# Substitutions in a minibinder against a bacterial SCP orthologue domain

The surface this binder covers combines a helix bearing arginines, neighbouring beta strands with both charged and nonpolar side chains, and loops containing proline and glycine. It belongs to an SCP orthologue domain-containing protein from Actinomycetota.

Target sequence: MSPAHNNSDSVSKALDALDAGTQPDRTVLRDAVRALLTELSGRAPGRSVEVRIPPFGAIQCVPGPRHTRGTPPNVVETDPVTWLLVATGRLAWAEAVADGRLRASGIRTDLSEFLPLTPE

Starting minibinder, 71 residues: MIVRRRYGRYLFIFDMDFSELMVSVDGRKPESFASIVLNDDGTFNVYFDEEGVKRYNIQELVYDFARELLQ

Modelled complex:
């Protein structure tokens, strides 16, 4: 059986659950988060910004100076649901930051130019 | 790349591409437990699942595992 989970299928399932006012299955949410992180890494390759959605994943992205020890200078951190909504365009980046749902620390952390991440 | 290590009843399954540590306890289904981010300067940061650490007090094992990943 194809080992790759259908990435758009997991994202669609997770969004459908949220639209219905329910919590996505944890495995579906994990797969959706990771699929969208993979898309971001492909869209904006680099090591200058750390994007972390604990506990499901963390990646580096965006060209530029890489992190130094201990405290990354450019960090984006959010919860899995907020990441799903922002990455798919259902929640505006600026709104997520203003609401305190997404933490963007540093001078190169506005990733809105790469969003939404749906490939077609 | 997947790195696996057993510590008694705990099987650690680490996905290098996503910095995701899953833990299987007593042979049960692995669950996401932490993100372990390896820094370019040879240090690391660990970000634990809040619910996981309430159930299992294995943070020191996670730090031991992270140190081994750097070797």
């Amino acid at each position: 059986m194809s080992p790759a989970h259908n990435n758009s299928d997991s994202v669609s399932k997770a969004l459908d659950a949220l639209d219905a006012g329910t919590q996505p299955d944890r495995t579906v949410l994990r797969d959706a988060v990771r699929a969208l992180l993979t898309e971001l890494s492909g869209r904006a390759p680099g090591r200058s910004v750390e994007v972390r959605i604990p506990p499901f994943g963390a990646i580096q992205c965006v060209p530029g100076p890489r992190h130094t020890r201990g405290t990354p200078p450019n960090v984006v951190e959010t919860d899995p649901v907020t990441w799903l909504l922002v990455a798919t365009g259902r929640l505006a980046w600026a709104e997520a930051v203003a609401d305190g749902r997404l933490r963007a620390s540093g001078i190169r952390t506005d990733l809105s130019e790469f969003l939404p991440l749906t490939p077609e | 790349m997947i790195v696996r290590r057993r510590y008694g009843r705990y099987l650690f399954i680490f996905d290098m591409d996503f910095s995701e540590l899953m833990v299987s306890v007593d042979g049960r289904k692995p669950e996401s437990f932490a993100s372990i981010v390896l820094n370019d300067d040879g240090t690391f940061n660990v970000y634990f699942d809040e619910e996981g650490v309430k159930r299992y007090n294995i943070q020191e094992l996670v730090y031991d595992f992270a140190r081994e990943l750097l070797q």

All structures and rankings here come from computation, and none from measurement. Each mutant is built on the best design so far, the incumbent, and compared with it. Substitutions are always in the binder, and residues of the target are marked as such.

## Lys29Tyr

Lys29Tyr ranks worse than the starting design. This loop lysine has no steady contact with the target, and with an aromatic ring in its place the binder has no reliable pose. The contacts offer no explanation.

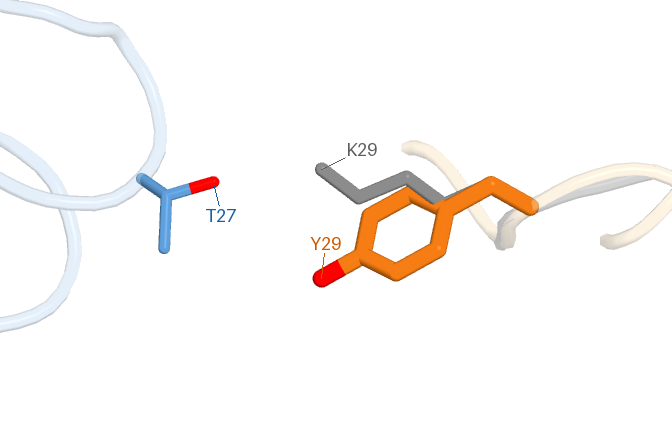
Lys29Tyr near target Thr27, with the mutant laid onto the earlier pose, the old side chain gray, the new one orange and target residues blue. Only one of the repeated predictions is pictured each time, with dashes for its possible hydrogen bonds; the text goes by what most predictions agree on, which may be fewer bonds.

## Asn45Asp and Asp49Met

Together, Asn45Asp and Asp49Met come out behind in the prediction. The pair adds a negative charge to strand 5 and removes one from a loop. Neither original residue touches the target consistently, and the mutant cannot be placed with confidence, so the cause is unclear.

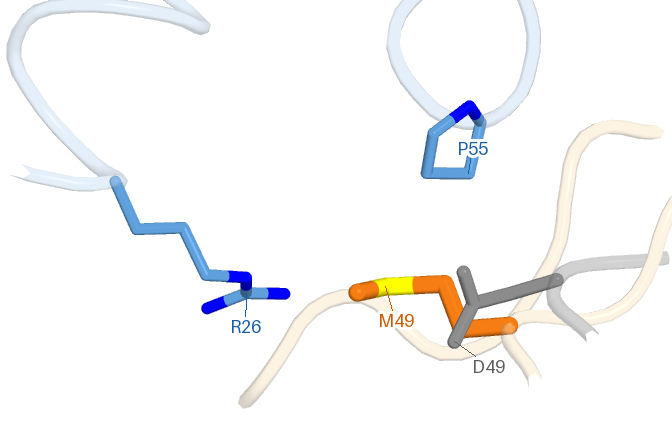
Asp49Met beside target Arg26 and Pro55.

## Asp15Asn

The Asp15Asn mutant is expected to be a weaker binder. The substitution keeps the shape of this strand 2 side chain but removes its charge. Asp15 has no stable partner in the starting model and the mutant's pose is uncertain, so no particular lost contact accounts for the result.

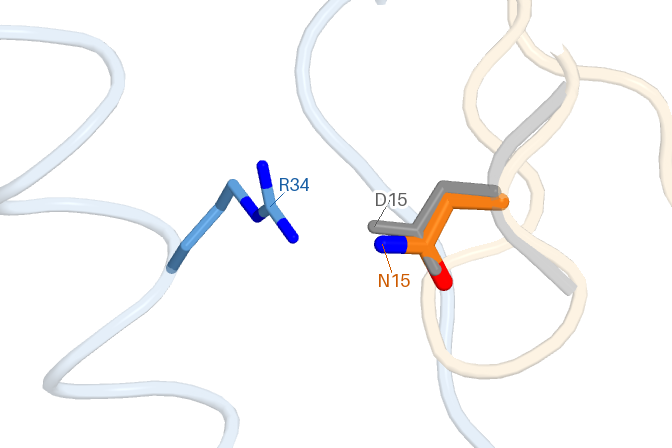
Asp15Asn beside target Arg34.

## Asp17Glu and Asp41Met

Combining Asp17Glu with Asp41Met ranks worse. One loop acid grows longer and another becomes hydrophobic. Neither aspartate has a lasting target contact, and the mutant finds no dependable pose, leaving their separate effects unknown.

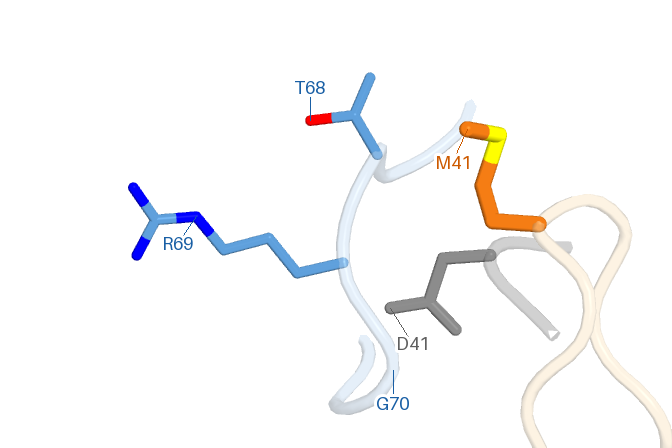
Asp41Met beside target Thr68, Arg69 and Gly70.

## Phe18Glu and Asp49Ser

With Phe18Glu and Asp49Ser, the prediction is about level. Neither loop position holds a steady contact before or after. The pose shifts, letting binder Tyr47 hydrogen-bond to target Thr38, binder Val53 rest against target Phe56, and binder Gln59 hydrogen-bond to the backbone of target Pro55. These contacts bring no net gain, and the starting design remains the incumbent.

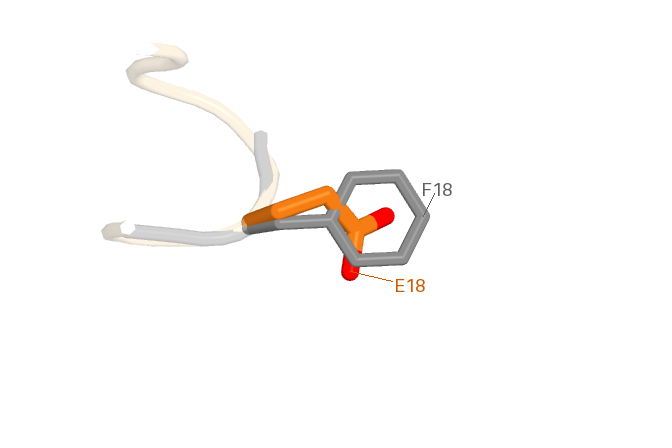
Phe18Glu, with the old binder laid onto the new pose and no target residue close enough to draw.

## Ser35Met

Ser35Met ranks better and becomes the incumbent. The strand 4 serine has no steady contact, whereas methionine lies against target Arg52, Pro54, Pro55, Gly57 and Ala58. Its long, flexible, nonpolar side chain probably suits this patch of proline rings and small residues. The pose also shifts: binder Phe18 now meets target Leu37 and Ile59, and binder Tyr47 hydrogen-bonds to target Glu77.

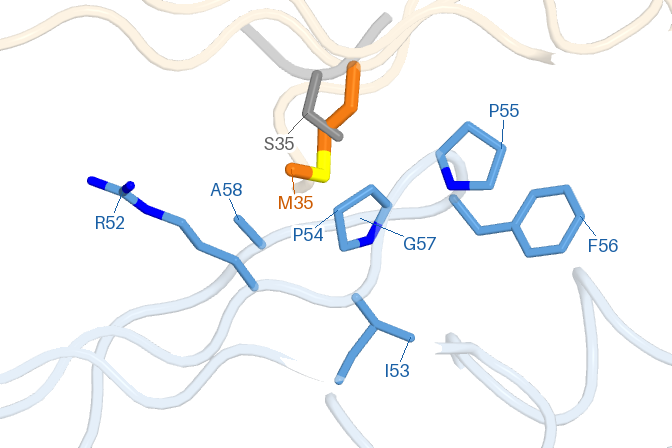
Ser35Met beside the target stretch from Arg52 to Ala58.

## Asp15Ala and Ala34Gln

The mutant carrying Asp15Ala and Ala34Gln falls far behind in the prediction and has no reliable pose. In the incumbent, Asp15 on strand 2 forms a salt bridge with target Arg34, while the binder's Ala34 on strand 4 grazes target Pro55. Losing the charge pair could be responsible, as could crowding by the larger glutamine.

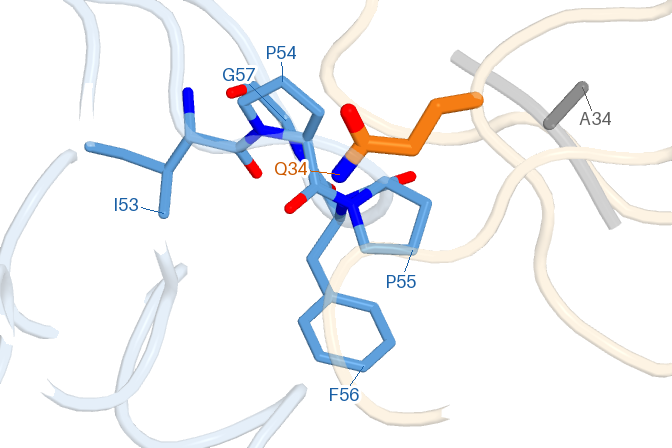
Ala34Gln near target residues Ile53 to Gly57, with the mutant laid onto the earlier pose.

## Lys29Arg and Asn39Tyr

Lys29Arg with Asn39Tyr is expected to give a stronger binder, and both are carried forward. Loop position 29 still has no steady partner. On strand 4, Asn39 rests against target Thr71, whereas tyrosine hydrogen-bonds to target Glu50 and Arg52 and packs against Glu50, His67 and Pro72. Binder Tyr47 loses its hold on target Glu77. A ring tipped with a hydroxyl plausibly suits this partly charged patch, although the two substitutions are not tested apart.

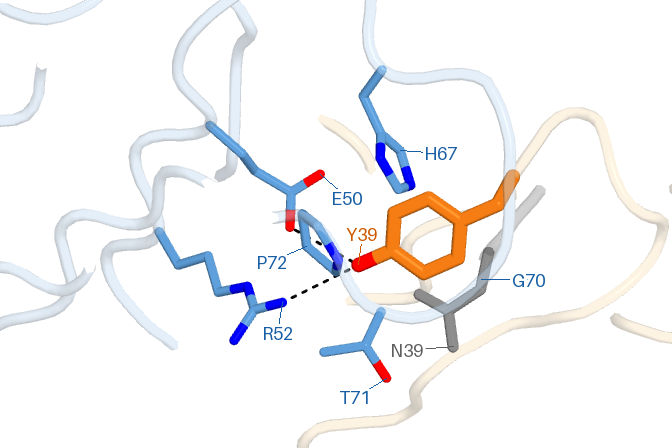
Asn39Tyr among target Glu50, Arg52, His67, Gly70, Thr71 and Pro72.

## Met22Ala and Tyr39Val

Making both Met22Ala and Tyr39Val ranks far worse. Met22 on strand 3 lies against target Arg30, and Tyr39 on strand 4 supplies packing and hydrogen bonds around target Glu50 and Arg52. Neither replacement keeps a steady contact. Both are probably too short to reach, and their shares of the loss cannot be separated.

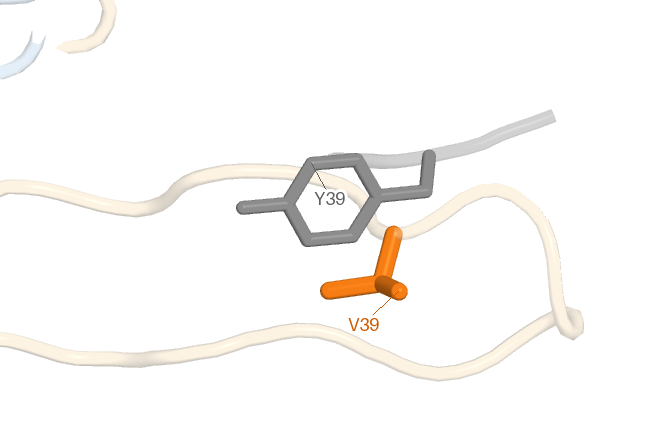
Tyr39Val, with the old binder laid onto the new pose and no target residue near enough to show.

## Asp15Tyr and Met35Trp

Asp15Tyr plus Met35Trp is expected to be a much weaker binder, and its placement is uncertain. Tyrosine on strand 2 cannot reproduce the salt bridge to target Arg34. On strand 4, a rigid tryptophan may not fit where methionine lies along target Pro54, Pro55 and Gly57. Either could explain the drop.

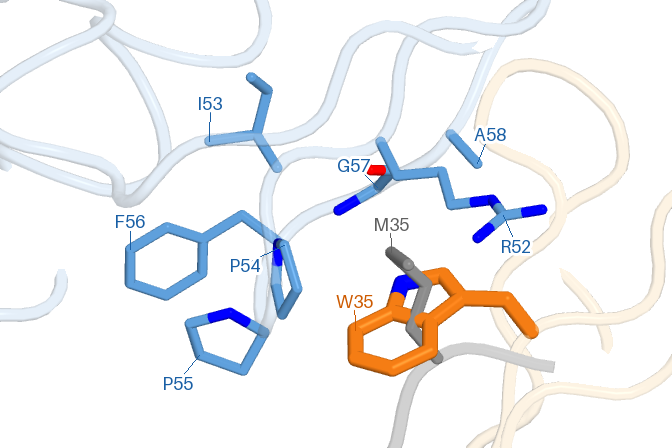
Met35Trp beside the target stretch from Arg52 to Ala58.

## Glu20Phe

Glu20Phe comes out behind in the prediction. The strand 3 glutamate packs against target Arg30 and Phe56 and forms salt bridges with Arg30 and Arg34. Phenylalanine touches the same residues but has no charge, which suggests that packing alone is insufficient here. Binder Glu51 gains contact with target Arg26, while binder Ser32 and Met35 lose target Phe56 and Arg52, respectively.

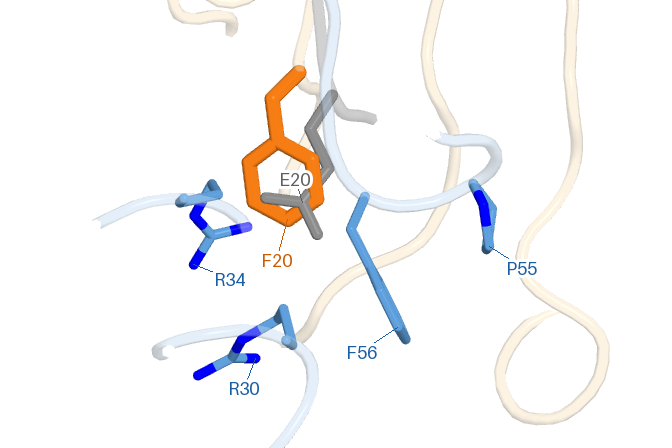
Glu20Phe among target Arg30, Arg34, Pro55 and Phe56.

## Ser32Leu

Ser32Leu ranks far worse. Serine on strand 4 touches target Phe56, and leucine reaches Pro55 as well. Elsewhere, however, binder Phe18 loses its packing with target Leu37, Glu20 with target Phe56, and Met22 with target Arg30. The bulkier side chain may prop the surfaces apart, costing more than it adds.

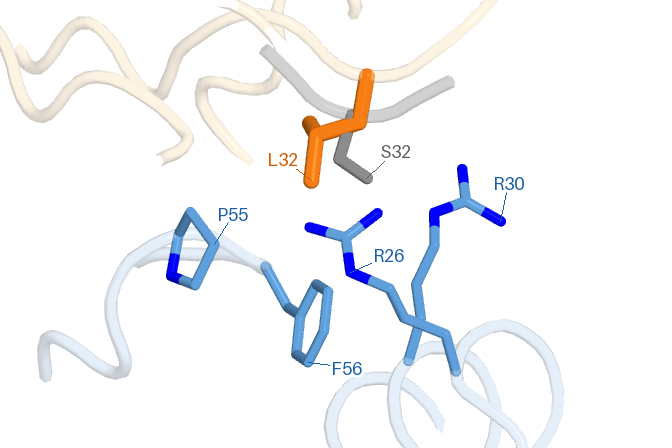
Ser32Leu near target Arg26, Arg30, Pro55 and Phe56.

## Asp17Glu

Asp17Glu alone ranks about the same, so the incumbent stays. The loop aspartate only brushes target Ala58 and Ile59, and glutamate adds an equally faint contact with target Thr38. With the charge preserved and no close partner, the extra length seems to matter little.

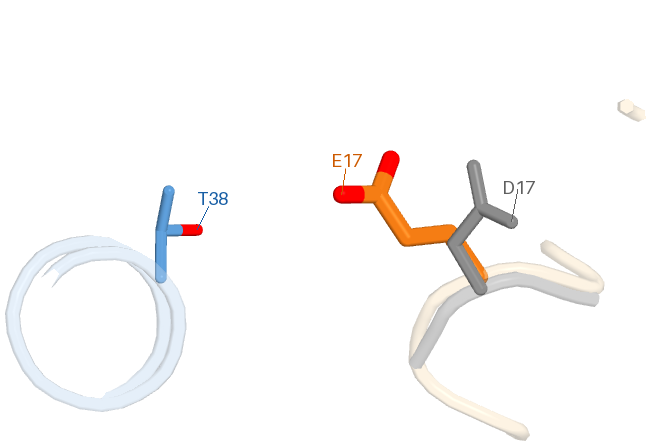
Asp17Glu beside target Thr38.

## Ser32Thr

Ser32Thr comes out ahead in the prediction and takes over as the incumbent. Like leucine, threonine extends this strand 4 contact from target Phe56 to Pro55, but the other contacts survive. One added methyl group probably fills the available space without crowding it. Threonine also keeps the hydroxyl and is generally well suited to beta strands.

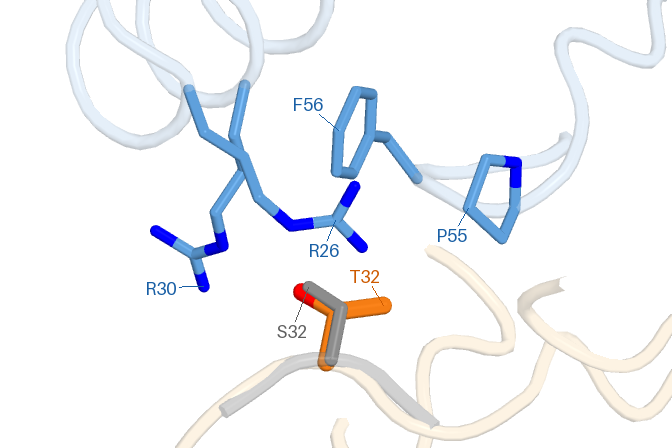
Ser32Thr near target Arg26, Arg30, Pro55 and Phe56.

## Ser19Asp and Asp41Asn

The Ser19Asp and Asp41Asn mutant ranks far worse. On strand 3, a glancing contact with target Ala58 gives way to a salt bridge with target Arg69. In the loop, Asp41 packs against target Gly70, whereas asparagine only skims Arg69. The relocated charge may draw the binder or the target's loop into a poorer arrangement. Whichever substitution is responsible, a new salt bridge does not guarantee a better ranking.

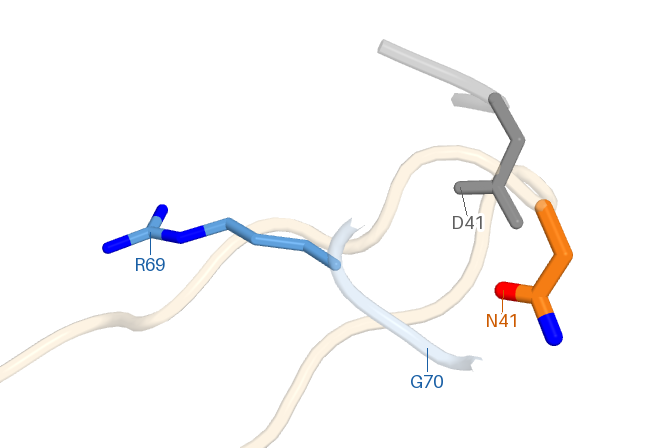
Asp41Asn beside target Arg69 and Gly70.

## Met35Ser

Reverting with Met35Ser is expected to make a weaker binder. Methionine's broad contact from strand 4 shrinks to a light touch on target Pro55 and Gly57, and binder Phe18 loses target Leu37. A new backbone hydrogen bond from binder Thr32 to target Arg26 does not compensate. This supports the inference that methionine's packing helps seat the binder.

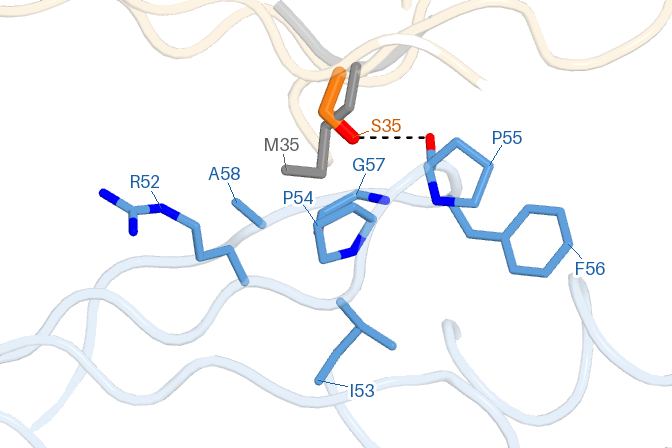
Met35Ser beside the target stretch from Arg52 to Ala58.

## Phe18Met and Val37Ile

Phe18Met with Val37Ile ranks better, and both are kept. In the loop, methionine retains phenylalanine's packing against target Arg34 and Leu37 and the backbone hydrogen bond with target Ala58, while adding target Ile59. On strand 4, valine barely reaches target Glu50 and Ala58, whereas isoleucine packs against both and against Arg52. Binder Tyr47 regains its hydrogen bond and packing with target Glu77. Methionine's flexibility and isoleucine's extra carbon may each improve the fit, but neither is tested alone.

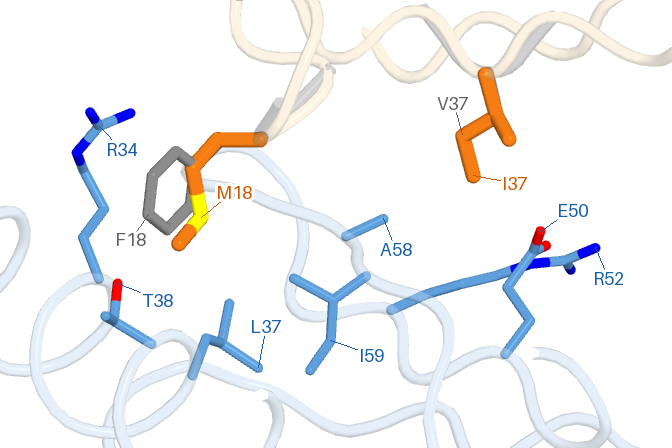
Phe18Met and Val37Ile among target Arg34, Leu37, Thr38, Glu50, Arg52, Ala58 and Ile59.

## What the predictions favor

The best design overall carries Phe18Met, Lys29Arg, Ser32Thr, Ser35Met, Val37Ile and Asn39Tyr. It ranks far better than the start, and its predicted interface is confident.

Final sequence: MIVRRRYGRYLFIFDMDMSELMVSVDGRRPETFAMIILYDDGTFNVYFDEEGVKRYNIQELVYDFARELLQ

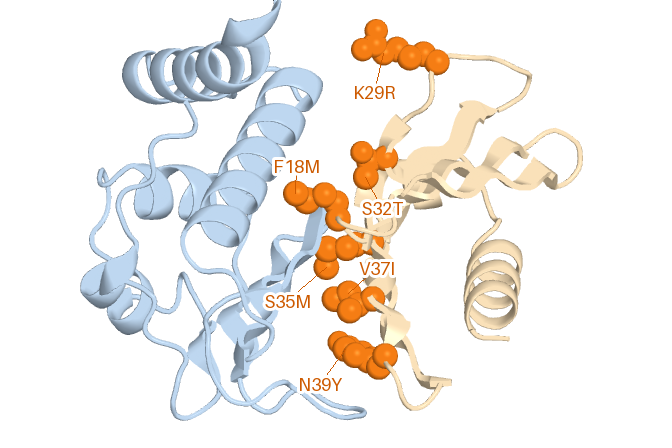
The final complex, with the target pale blue, the binder pale orange and side chains that differ from the start as orange spheres.

Against the target's helix, the predictions favor acids: binder Asp15 pairs with target Arg34, and Glu20 with target Arg30 and Arg34. Binder Asp49 similarly pairs with target Arg26. Flexible nonpolar side chains accompany them, with Met22 against target Arg30 and Met18 against target Leu37 and Ile59, its backbone bonded to target Ala58.

Along the binder's strand 4, the predictions favor well-matched size. Position 32 suits a compact threonine against target Pro55 and Phe56, position 35 a methionine across target Pro54, Pro55 and Gly57, and position 37 an isoleucine against target Glu50, Arg52 and Ala58. Around target Glu50, Arg52 and Glu77, binder Tyr39 and Tyr47 provide both ring packing and hydrogen bonds, while binder Asp41 bonds to the backbone of target Gly70.

The predictions argue against an aromatic in place of Glu20, leucine at 32 and a return to serine at 35. With less certainty, because the changes come in pairs, they also discourage shortening Met22 or Tyr39, enlarging positions 34 or 35, and moving the charge from 41 to 19. Every mutant that gives up Asp15 ranks worse, so that acid is best retained.